The binder covers a largely hydrophobic surface on a response regulator receiver protein from Pantoea, formed by two helical stretches and the loops beside them. The target sequence may represent only one domain of that protein. The binder is a nanobody of 121 residues, numbered sequentially rather than by an antibody scheme.

Target sequence: MSAKIWLVDDDTPLRESIAFLLKTLGYEVVDFAELGGFEACTPEPEAEPFSGCLLLDVPLADFNGPGWLEENKQRHPLLPVIIMDDHDIPEAYRQDAFAAFTKPLDVEQLLESIKQAMAESARRVEGWRSG

Starting nanobody: EVQLVESGGGTVQPGGSLRLSCEVSGTDSSIVSMGWDRQAPGKQRELVATINILGKEEYADSVKGRFAISRDKDKNTVYLEMNNLKPEDTAVYYCDVILINLEGYSFPRSWGQGTQVTVSS

Here is the predicted structure of the unmutated complex.
């Protein structure tokens, strides 16, 4: 499947604004209000694994931090994760996340990080296809 | 308060060139899109060219190959290089910007007051 931006954010007005911005800029976006919605998505058998990037606006119900990030790397190895948080971001997130931002968001820095995450995902896809 | 300062309009002969500029100030918001509309007497306002925050350029068919848009992010300024100008390019040109306010969940849009471009022999 083509690369997507996966967005999880329980702040509905903010989620809708981020999704609108990214869609207007030409990205394909799939958004969820809850982490469980994203977790229920599974690639079709024989389909290419999910690629693109995951934007994760924390705190979220059922997000336990480093544990969730470690498990997600195993579930979606082609999908870099960008964290957005109201608070200082723990060093443990930096080990497992592609990037992390404290709110209020700097739109230009966020967009540059998404561009870099999408490029990293594309490199991972090439590796997966070759292996 | 957002302020848009347009410059570079004027009168030229057919085949001539002009460079428009628009500087955006008075805001901390990021600019999602910058560009130019124009309106000739008795005609509807039309989009001429845009450049978005990712650097993607779009042009009206009537100006493709003759006009070039560019942006200086450090100065929040957009430029329109207009080459091989024709009488039908005569219009008032308006700077047209879209901002983003994520905390306010909005994409405010602003137009400048316009600058006249006249192409006549």
């Amino acid at each position: 499947m083509s690369a997507k931006i996966w967005l999880v954010d329980d702040d509905t007005p903010l989620r809708e604004s981020i999704a609108f911005l990214l869609k207007t800029l030409g990205y394909e976006v799939v958004d969820f209000a809850e982490l469980g919605g994203f977790e229920a998505c599974t690639p079709e058998p024989e389909a290419e694994p999910f690629s693109g990037c995951l934007l994760l606006d924390v705190p979220l119900a059922d997000f336990n931090g480093p544990g969730w990030l470690e498990e997600n790397k195993q579930r979606h190895p082609l999908l870099p994760v960008i964290i957005m948080d109201d608070h200082d971001i723990p060093e443990a997130y930096r080990q497992d996340a592609f990037a992390a931002f404290t709110k209020p968001l700097d739109v230009e820095q966020l967009l540059e990080s998404i561009k870099q995450a999408m490029a990293e995902s594309a490199r991972r896809v090439e590796g997966w296809r070759s292996g | 308060e957002v302020q848009l300062v347009e410059s570079g309009g004027g009168t030229v002969q057919p085949g001539g060139s002009l460079r428009l500029s628009c500087e955006v100030s008075g805001t901390d918001s990021s600019i999602v899109s910058m560009g130019w509309d124009r309106q000739a007497p008795g005609k509807q306002r039309e989009l001429v060219a845009t450049i978005n925050i990712l650097g993607k350029e779009e042009y009206a068919d009537s100006v493709k190959g003759r006009f070039a848009i560019s942006r200086d992010k450090d100065k929040n300024t957009v430029y329109l290089e207009m080459n091989n100008l024709k009488p039908e390019d005569t219009a008032v040109y308006y700077c047209d910007v879209i901002l983003i306010n994520l905390e306010g969940y909005s994409f405010p849009r602003s137009w400048g007051q316009g600058t006249q471009v006249t192409v006549s022999s």

All structures and outcomes here come from computational modelling of the complex, and none is measured. Each mutant is built from and compared with the parent, meaning the best design up to that point. Substitutions are always in the binder, and target residues are identified as such.

## Mutant 1: N52H+L102V

N52 in CDR2 rests against target L25, while L102 in CDR3 lies among target L14, S17, L105 and V107. The mutant underperforms the parent by a wide margin in silico. It cannot be placed reliably on the target, so its contacts are unknown. Valine may be too short for the hollow that leucine fills, although the histidine could also be responsible.

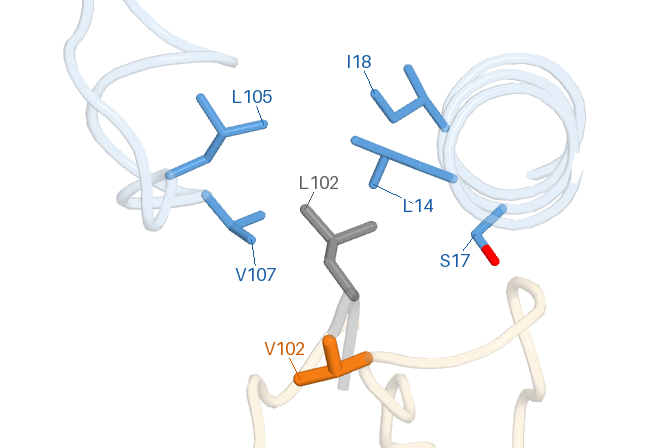
L102V laid onto the parent's pose, with the old side chain gray, the new one orange, and target L14, S17, I18, L105 and V107 blue. Only one of the repeated predictions is pictured each time, with dashes for its possible hydrogen bonds; the discussion ignores those that don't recur across predictions.

## Mutant 2: V32T+F107L

V32 in CDR1 touches target L21, and F107 in CDR3 covers target S17, F20 and L21. In silico, the pair underperforms severely, and no dependable binding mode emerges. Adding a hydroxyl and removing an aromatic ring could each weaken the hydrophobic cover over target L21.

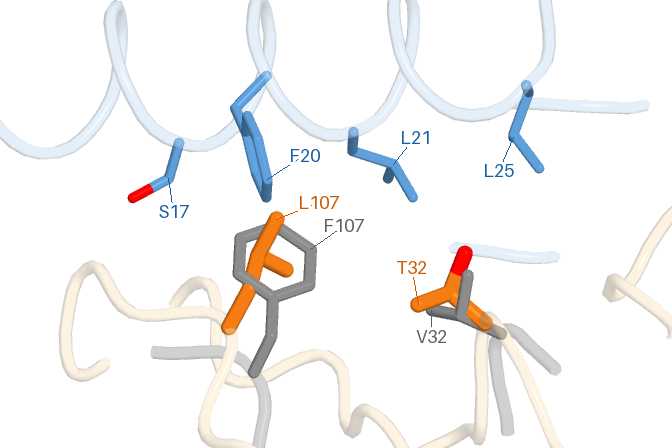
V32T and F107L with target S17, F20, L21 and L25.

## Mutant 3: L102Y+F107S

Both positions are in CDR3, with L102 beside target L14 and V107, and F107 across target S17, F20 and L21. This mutant greatly underperforms in silico. Its orientation is uncertain, but tyrosine plausibly crowds the leucine site, while serine offers little to cover target F20.

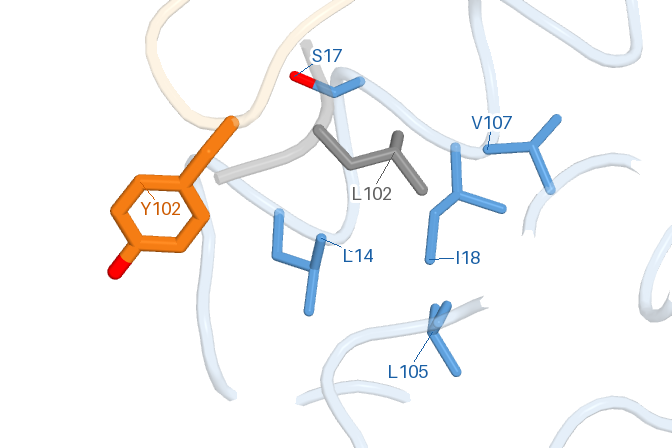
L102Y laid onto the parent's pose, near target L14, S17, I18, L105 and V107.

## Mutant 4: S30H+F107L

S30 in CDR1 touches target V107, and F107 again starts from its place on target S17, F20 and L21. The result underperforms the parent in silico. H30 still reaches target V107, but L107 makes no lasting contact, and binder I100 loses target V107. Leucine apparently cannot stand in for the flat ring. The milder loss than in mutant 2 suggests that V32T costs more than S30H.

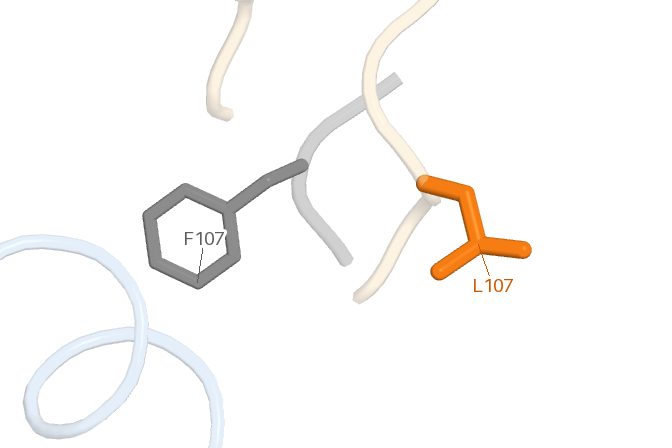
F107L, with the parent laid onto the mutant's pose and no target residue near enough to be drawn.

## Mutant 5: I53W+L54F

In CDR2, I53 meets target L25, E108 and L111, and L54 meets target L25 and Y27. Computation has the mutant underperforming heavily, with no trustworthy arrangement of the complex. Adjacent aromatic rings may be too bulky to settle around target L25.

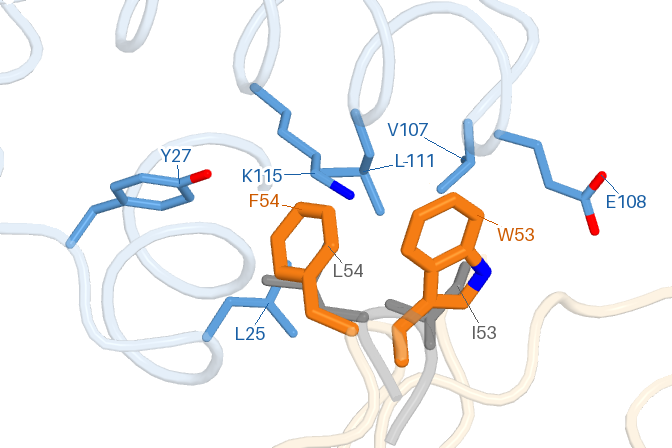
I53W and L54F with target L25, Y27, V107, E108, L111 and K115.

## Mutant 6: I53V+L54F

The same residues around target L25 are replaced, this time with a smaller side chain at 53. The mutant falls far short in silico and again lacks a reliable position. L54F, shared with mutant 5, is a natural suspect, but position 53 may instead tolerate neither growth nor shrinkage.

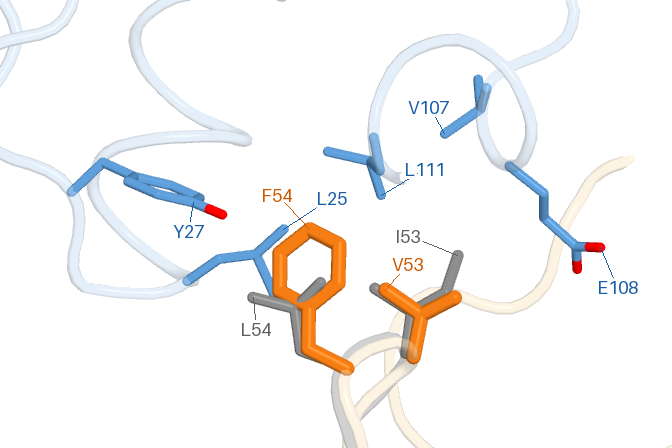
I53V and L54F laid onto the parent's pose, near target L25, Y27, V107, E108 and L111.

## Mutant 7: V32I+L99F

V32 touches target L21, whereas L99 in CDR3 has no consistent partner on the target. The mutant performs on a par with the parent in silico and is not carried forward. I32 keeps target L21 and F99 stays out of the interface, suggesting that position 32 accepts a slightly larger aliphatic group.

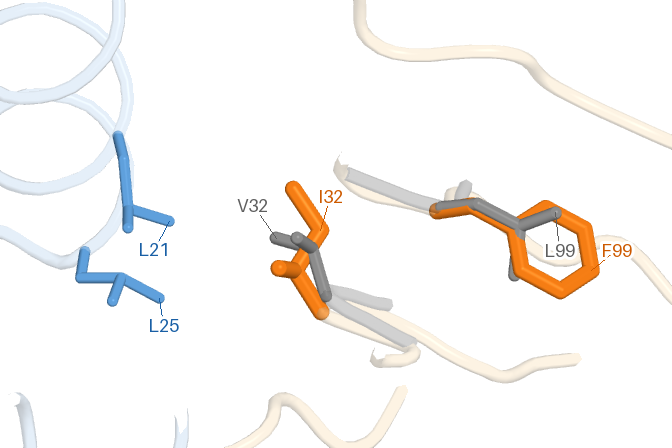
V32I and L99F with target L21 and L25.

## Mutant 8: I98T+F107H

I98 in CDR3 makes no regular target contact, while F107 spans target S17, F20 and L21. This combination outperforms the parent in silico and replaces it.

H107 retains only target F20, which T98 now also touches. Elsewhere, V32 gains target L25, L102 exchanges target L14 for I18, and E103 hydrogen-bonds to the backbone of target L105, although I100 loses target V107. Histidine preserves a flat ring and threonine may let the loop settle differently, but neither can be credited alone.

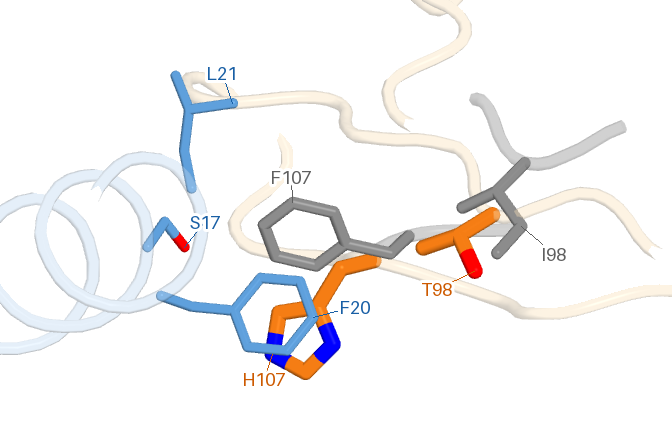
I98T and F107H with target S17, F20 and L21.

## Mutant 9: V32L+H107F

In the new parent, V32 touches target L21, T24 and L25, and H107 touches target F20. The mutant outperforms it by a wide margin in silico and becomes the parent, retaining T98.

F107 recovers target S17 and L21 alongside F20, L32 concentrates on target L25, and I100 regains target V107. Some contacts lapse: S30 with target V107, T98 with target F20, and L102 with target L105. Phenylalanine probably suits this nonpolar face better than histidine, though leucine's longer reach may contribute as well.

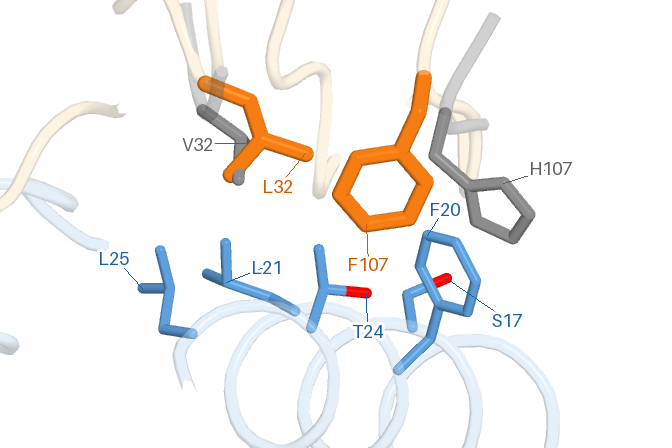
V32L and H107F with target S17, F20, L21, T24 and L25.

## Mutant 10: S30E+N52R

S30 now hydrogen-bonds to target E108, and N52 rests on target L25. In silico, the charged pair underperforms markedly. E30 bonds to the backbone of target V107 and E108, but sits close to the like charges of target D106 and E108. R52 keeps target L25 and bonds to the backbone of target T24. Meanwhile, L54 shifts from target L25 to L111, and I100 loses target L21. Repulsion and disturbed packing likely outweigh the added hydrogen bonds.

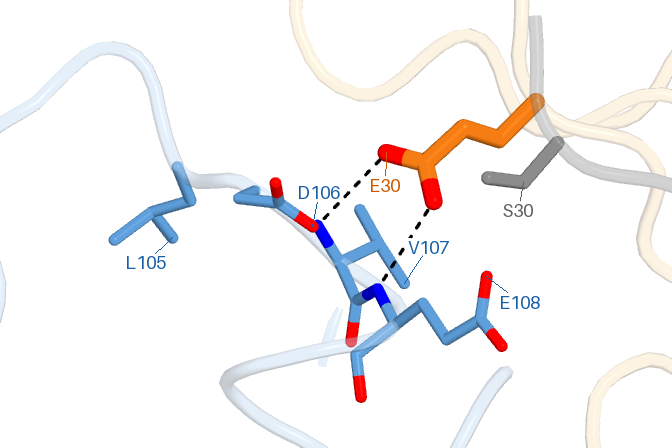
S30E with target L105, D106, V107 and E108.

## Mutant 11: N52F+I100V

N52 borders target L25, and I100 in CDR3 bridges target L21 and V107. The mutant underperforms in silico. F52 reaches target T24 as well as L25, V100 keeps the partners of isoleucine, and S30 and L102 regain target V107 and L105, respectively. These contacts do not explain the decline, although valine may fill its space less completely.

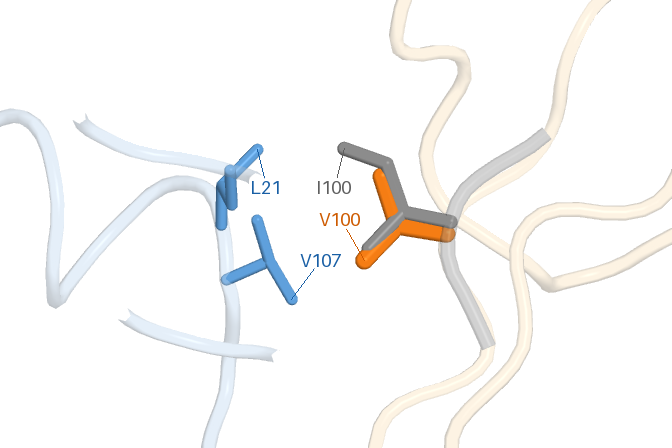
I100V with target L21 and V107.

## Mutant 12: L32Y+S106R

L32 lies against target L25, while S106 in CDR3 only grazes target S17. Here the mutant strongly underperforms its parent in silico. Y32 touches target L21 and L25 and hydrogen-bonds to target T24, but R106 finds no stable partner and the binder moves. L102 loses target I18, E103 loses target P104, and F107 loses target S17. The large ring may push the binder out of register, or arginine may disturb CDR3.

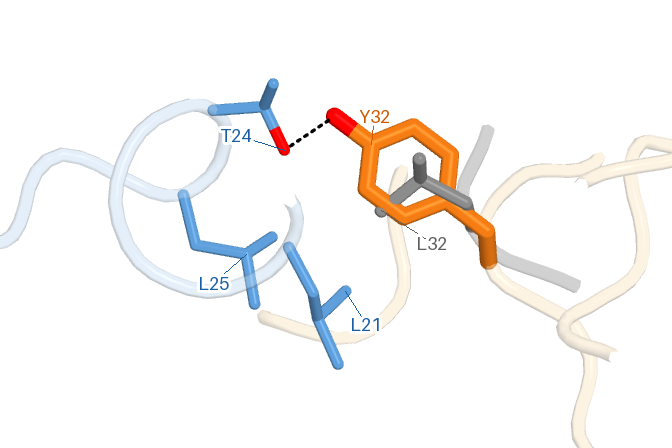
L32Y with target L21, T24 and L25.

## Mutant 13: L102Y+Y105F

L102 now sits among target S17, I18 and V107, and Y105 in CDR3 lies over target P13 and L14. The outcome in silico is severe underperformance, without a credible docked structure. Its resemblance to mutant 3 points toward tyrosine at 102, though losing the hydroxyl at 105 may also matter.

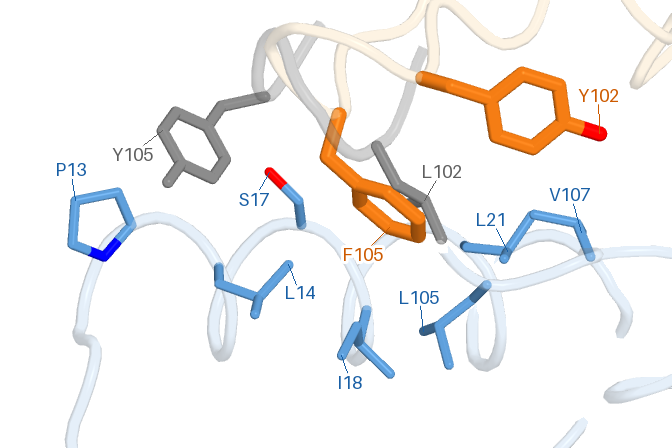
L102Y and Y105F with target P13, L14, S17, I18, L21, L105 and V107.

## Mutant 14: L102F+Y105W

Larger rings replace L102, between target I18 and V107, and Y105, over target P13 and L14. The design underperforms substantially in silico. Both rings keep the former contacts and F102 adds target L21, yet E103 loses target P104. The extra bulk may displace the tip of CDR3, so a wider reach need not mean a better fit.

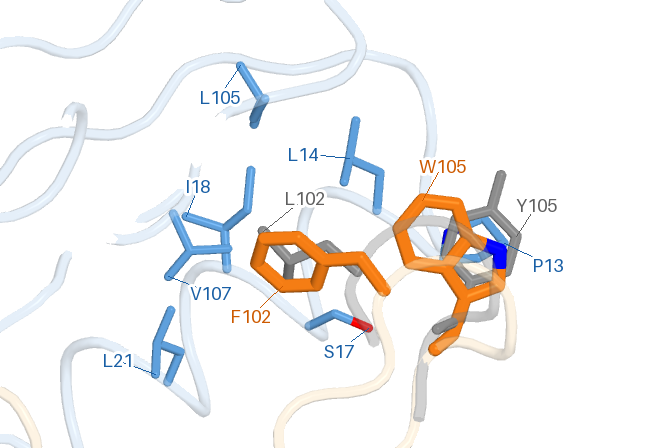
L102F and Y105W with target P13, L14, S17, I18, L21, L105 and V107.

## Mutant 15: L32T+I53R

L32 and I53 both press on target L25, and I53 also reaches target L111. In silico, this mutant trails the parent by far, and its placement is unresolved. Polar and charged groups are probably poor neighbours for these leucines, in keeping with the threonine at 32 in mutant 2.

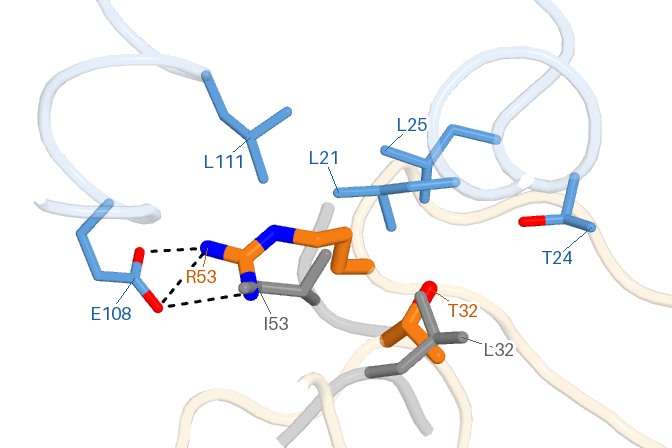
L32T and I53R with target L21, T24, L25, E108 and L111.

## Mutant 16: S30Y+Y105W

S30 supplies a hydrogen bond to target E108, and Y105 covers target P13 and L14. The pair underperforms sharply in silico. Y30 bonds to target D106 and lies along target V107 and E108. W105 leaves target P13 for L14, S17, I18 and L105, with its backbone bonding to target S17. L102 loses target S17 and I18, and I100 loses target V107. Tryptophan appears to compete here for the site of L102, although it stays over target P13 in mutant 14.

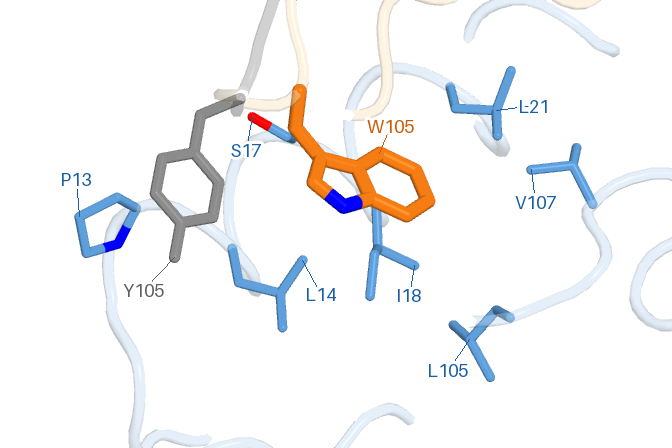
Y105W with target P13, L14, S17, I18, L21, L105 and V107.

## Mutant 17: S30T+M34R

S30 hydrogen-bonds to target E108, whereas M34 in CDR1 has no persistent target contact. Relative to the parent, the mutant underperforms in silico. T30 touches target E108 without the hydrogen bond, and R34 remains outside the interface. The lost bond may be responsible, or arginine may be unsuited to a position that usually faces the nanobody core.

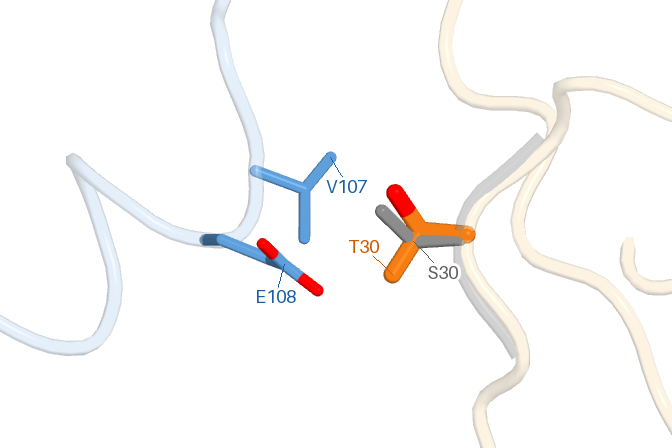
S30T with target V107 and E108.

## Mutant 18: L102M+S106K

L102 contacts target S17, I18 and V107, and S106 brushes target S17. The mutant underperforms considerably in silico. M102 keeps target S17 and I18 but loses V107, K106 engages nothing consistently, and E103 loses target P104. Unbranched methionine may span the site less well than leucine. The lysine is also suspect, since arginine at 106 accompanies the same loss of target P104 in mutant 12.

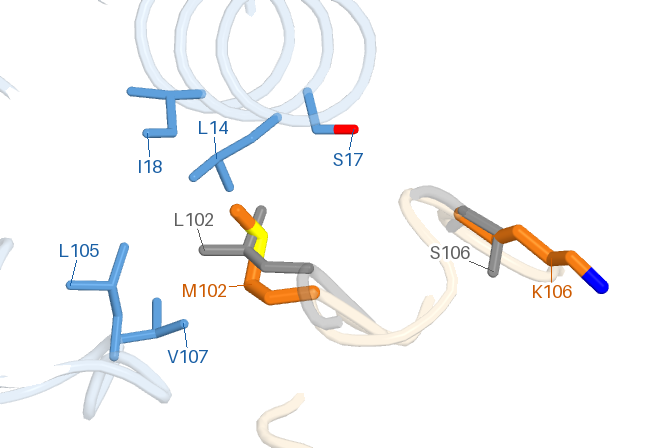
L102M and S106K with target L14, S17, I18, L105 and V107.

## The resulting design

The best design overall is mutant 9, which differs from the starting nanobody by V32L+I98T, with position 107 restored to phenylalanine. It far outperforms the start in silico, and its interface is predicted with confidence.

Final sequence: EVQLVESGGGTVQPGGSLRLSCEVSGTDSSILSMGWDRQAPGKQRELVATINILGKEEYADSVKGRFAISRDKDKNTVYLEMNNLKPEDTAVYYCDVTLINLEGYSFPRSWGQGTQVTVSS

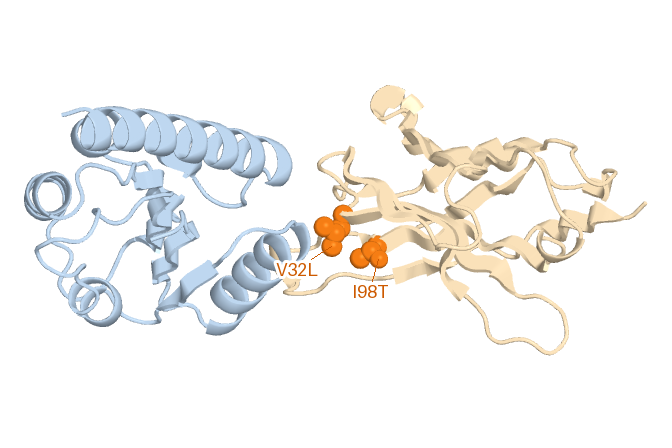
The whole final complex, with the target pale blue, the binder pale orange, and the side chains that differ from the start as orange spheres.

## What the target asks of a binder

The predictions favor a close-fitting hydrophobic surface, although paired substitutions leave each individual preference an inference. CDR3 carries much of it. I100 bridges target L21 and V107, L102 fits among target S17, I18 and V107, and Y105 covers target P13 and L14, while E103 rests on target P104. Position 107 favors a flat ring over target F20, preferably phenylalanine, which also reaches target S17 and L21. The small T98 is favored in combination, despite having no lasting target contact in the final model.

Around target L25, the predictions favor medium-sized aliphatic residues at 32, 53 and 54, with I53 extending to target L111 and a compact asparagine at 52. At the acidic edge, they favor a small hydrogen-bond donor, S30, facing target E108.

The models argue against negative charge at 30, threonine or tyrosine at 32, added bulk in CDR2, and long basic side chains at 106. They also disfavor tryptophan at 105, leucine or serine at 107, and every tested replacement of L102. Additional contacts offer little predicted benefit on this surface when they come at the expense of the existing hydrophobic fit.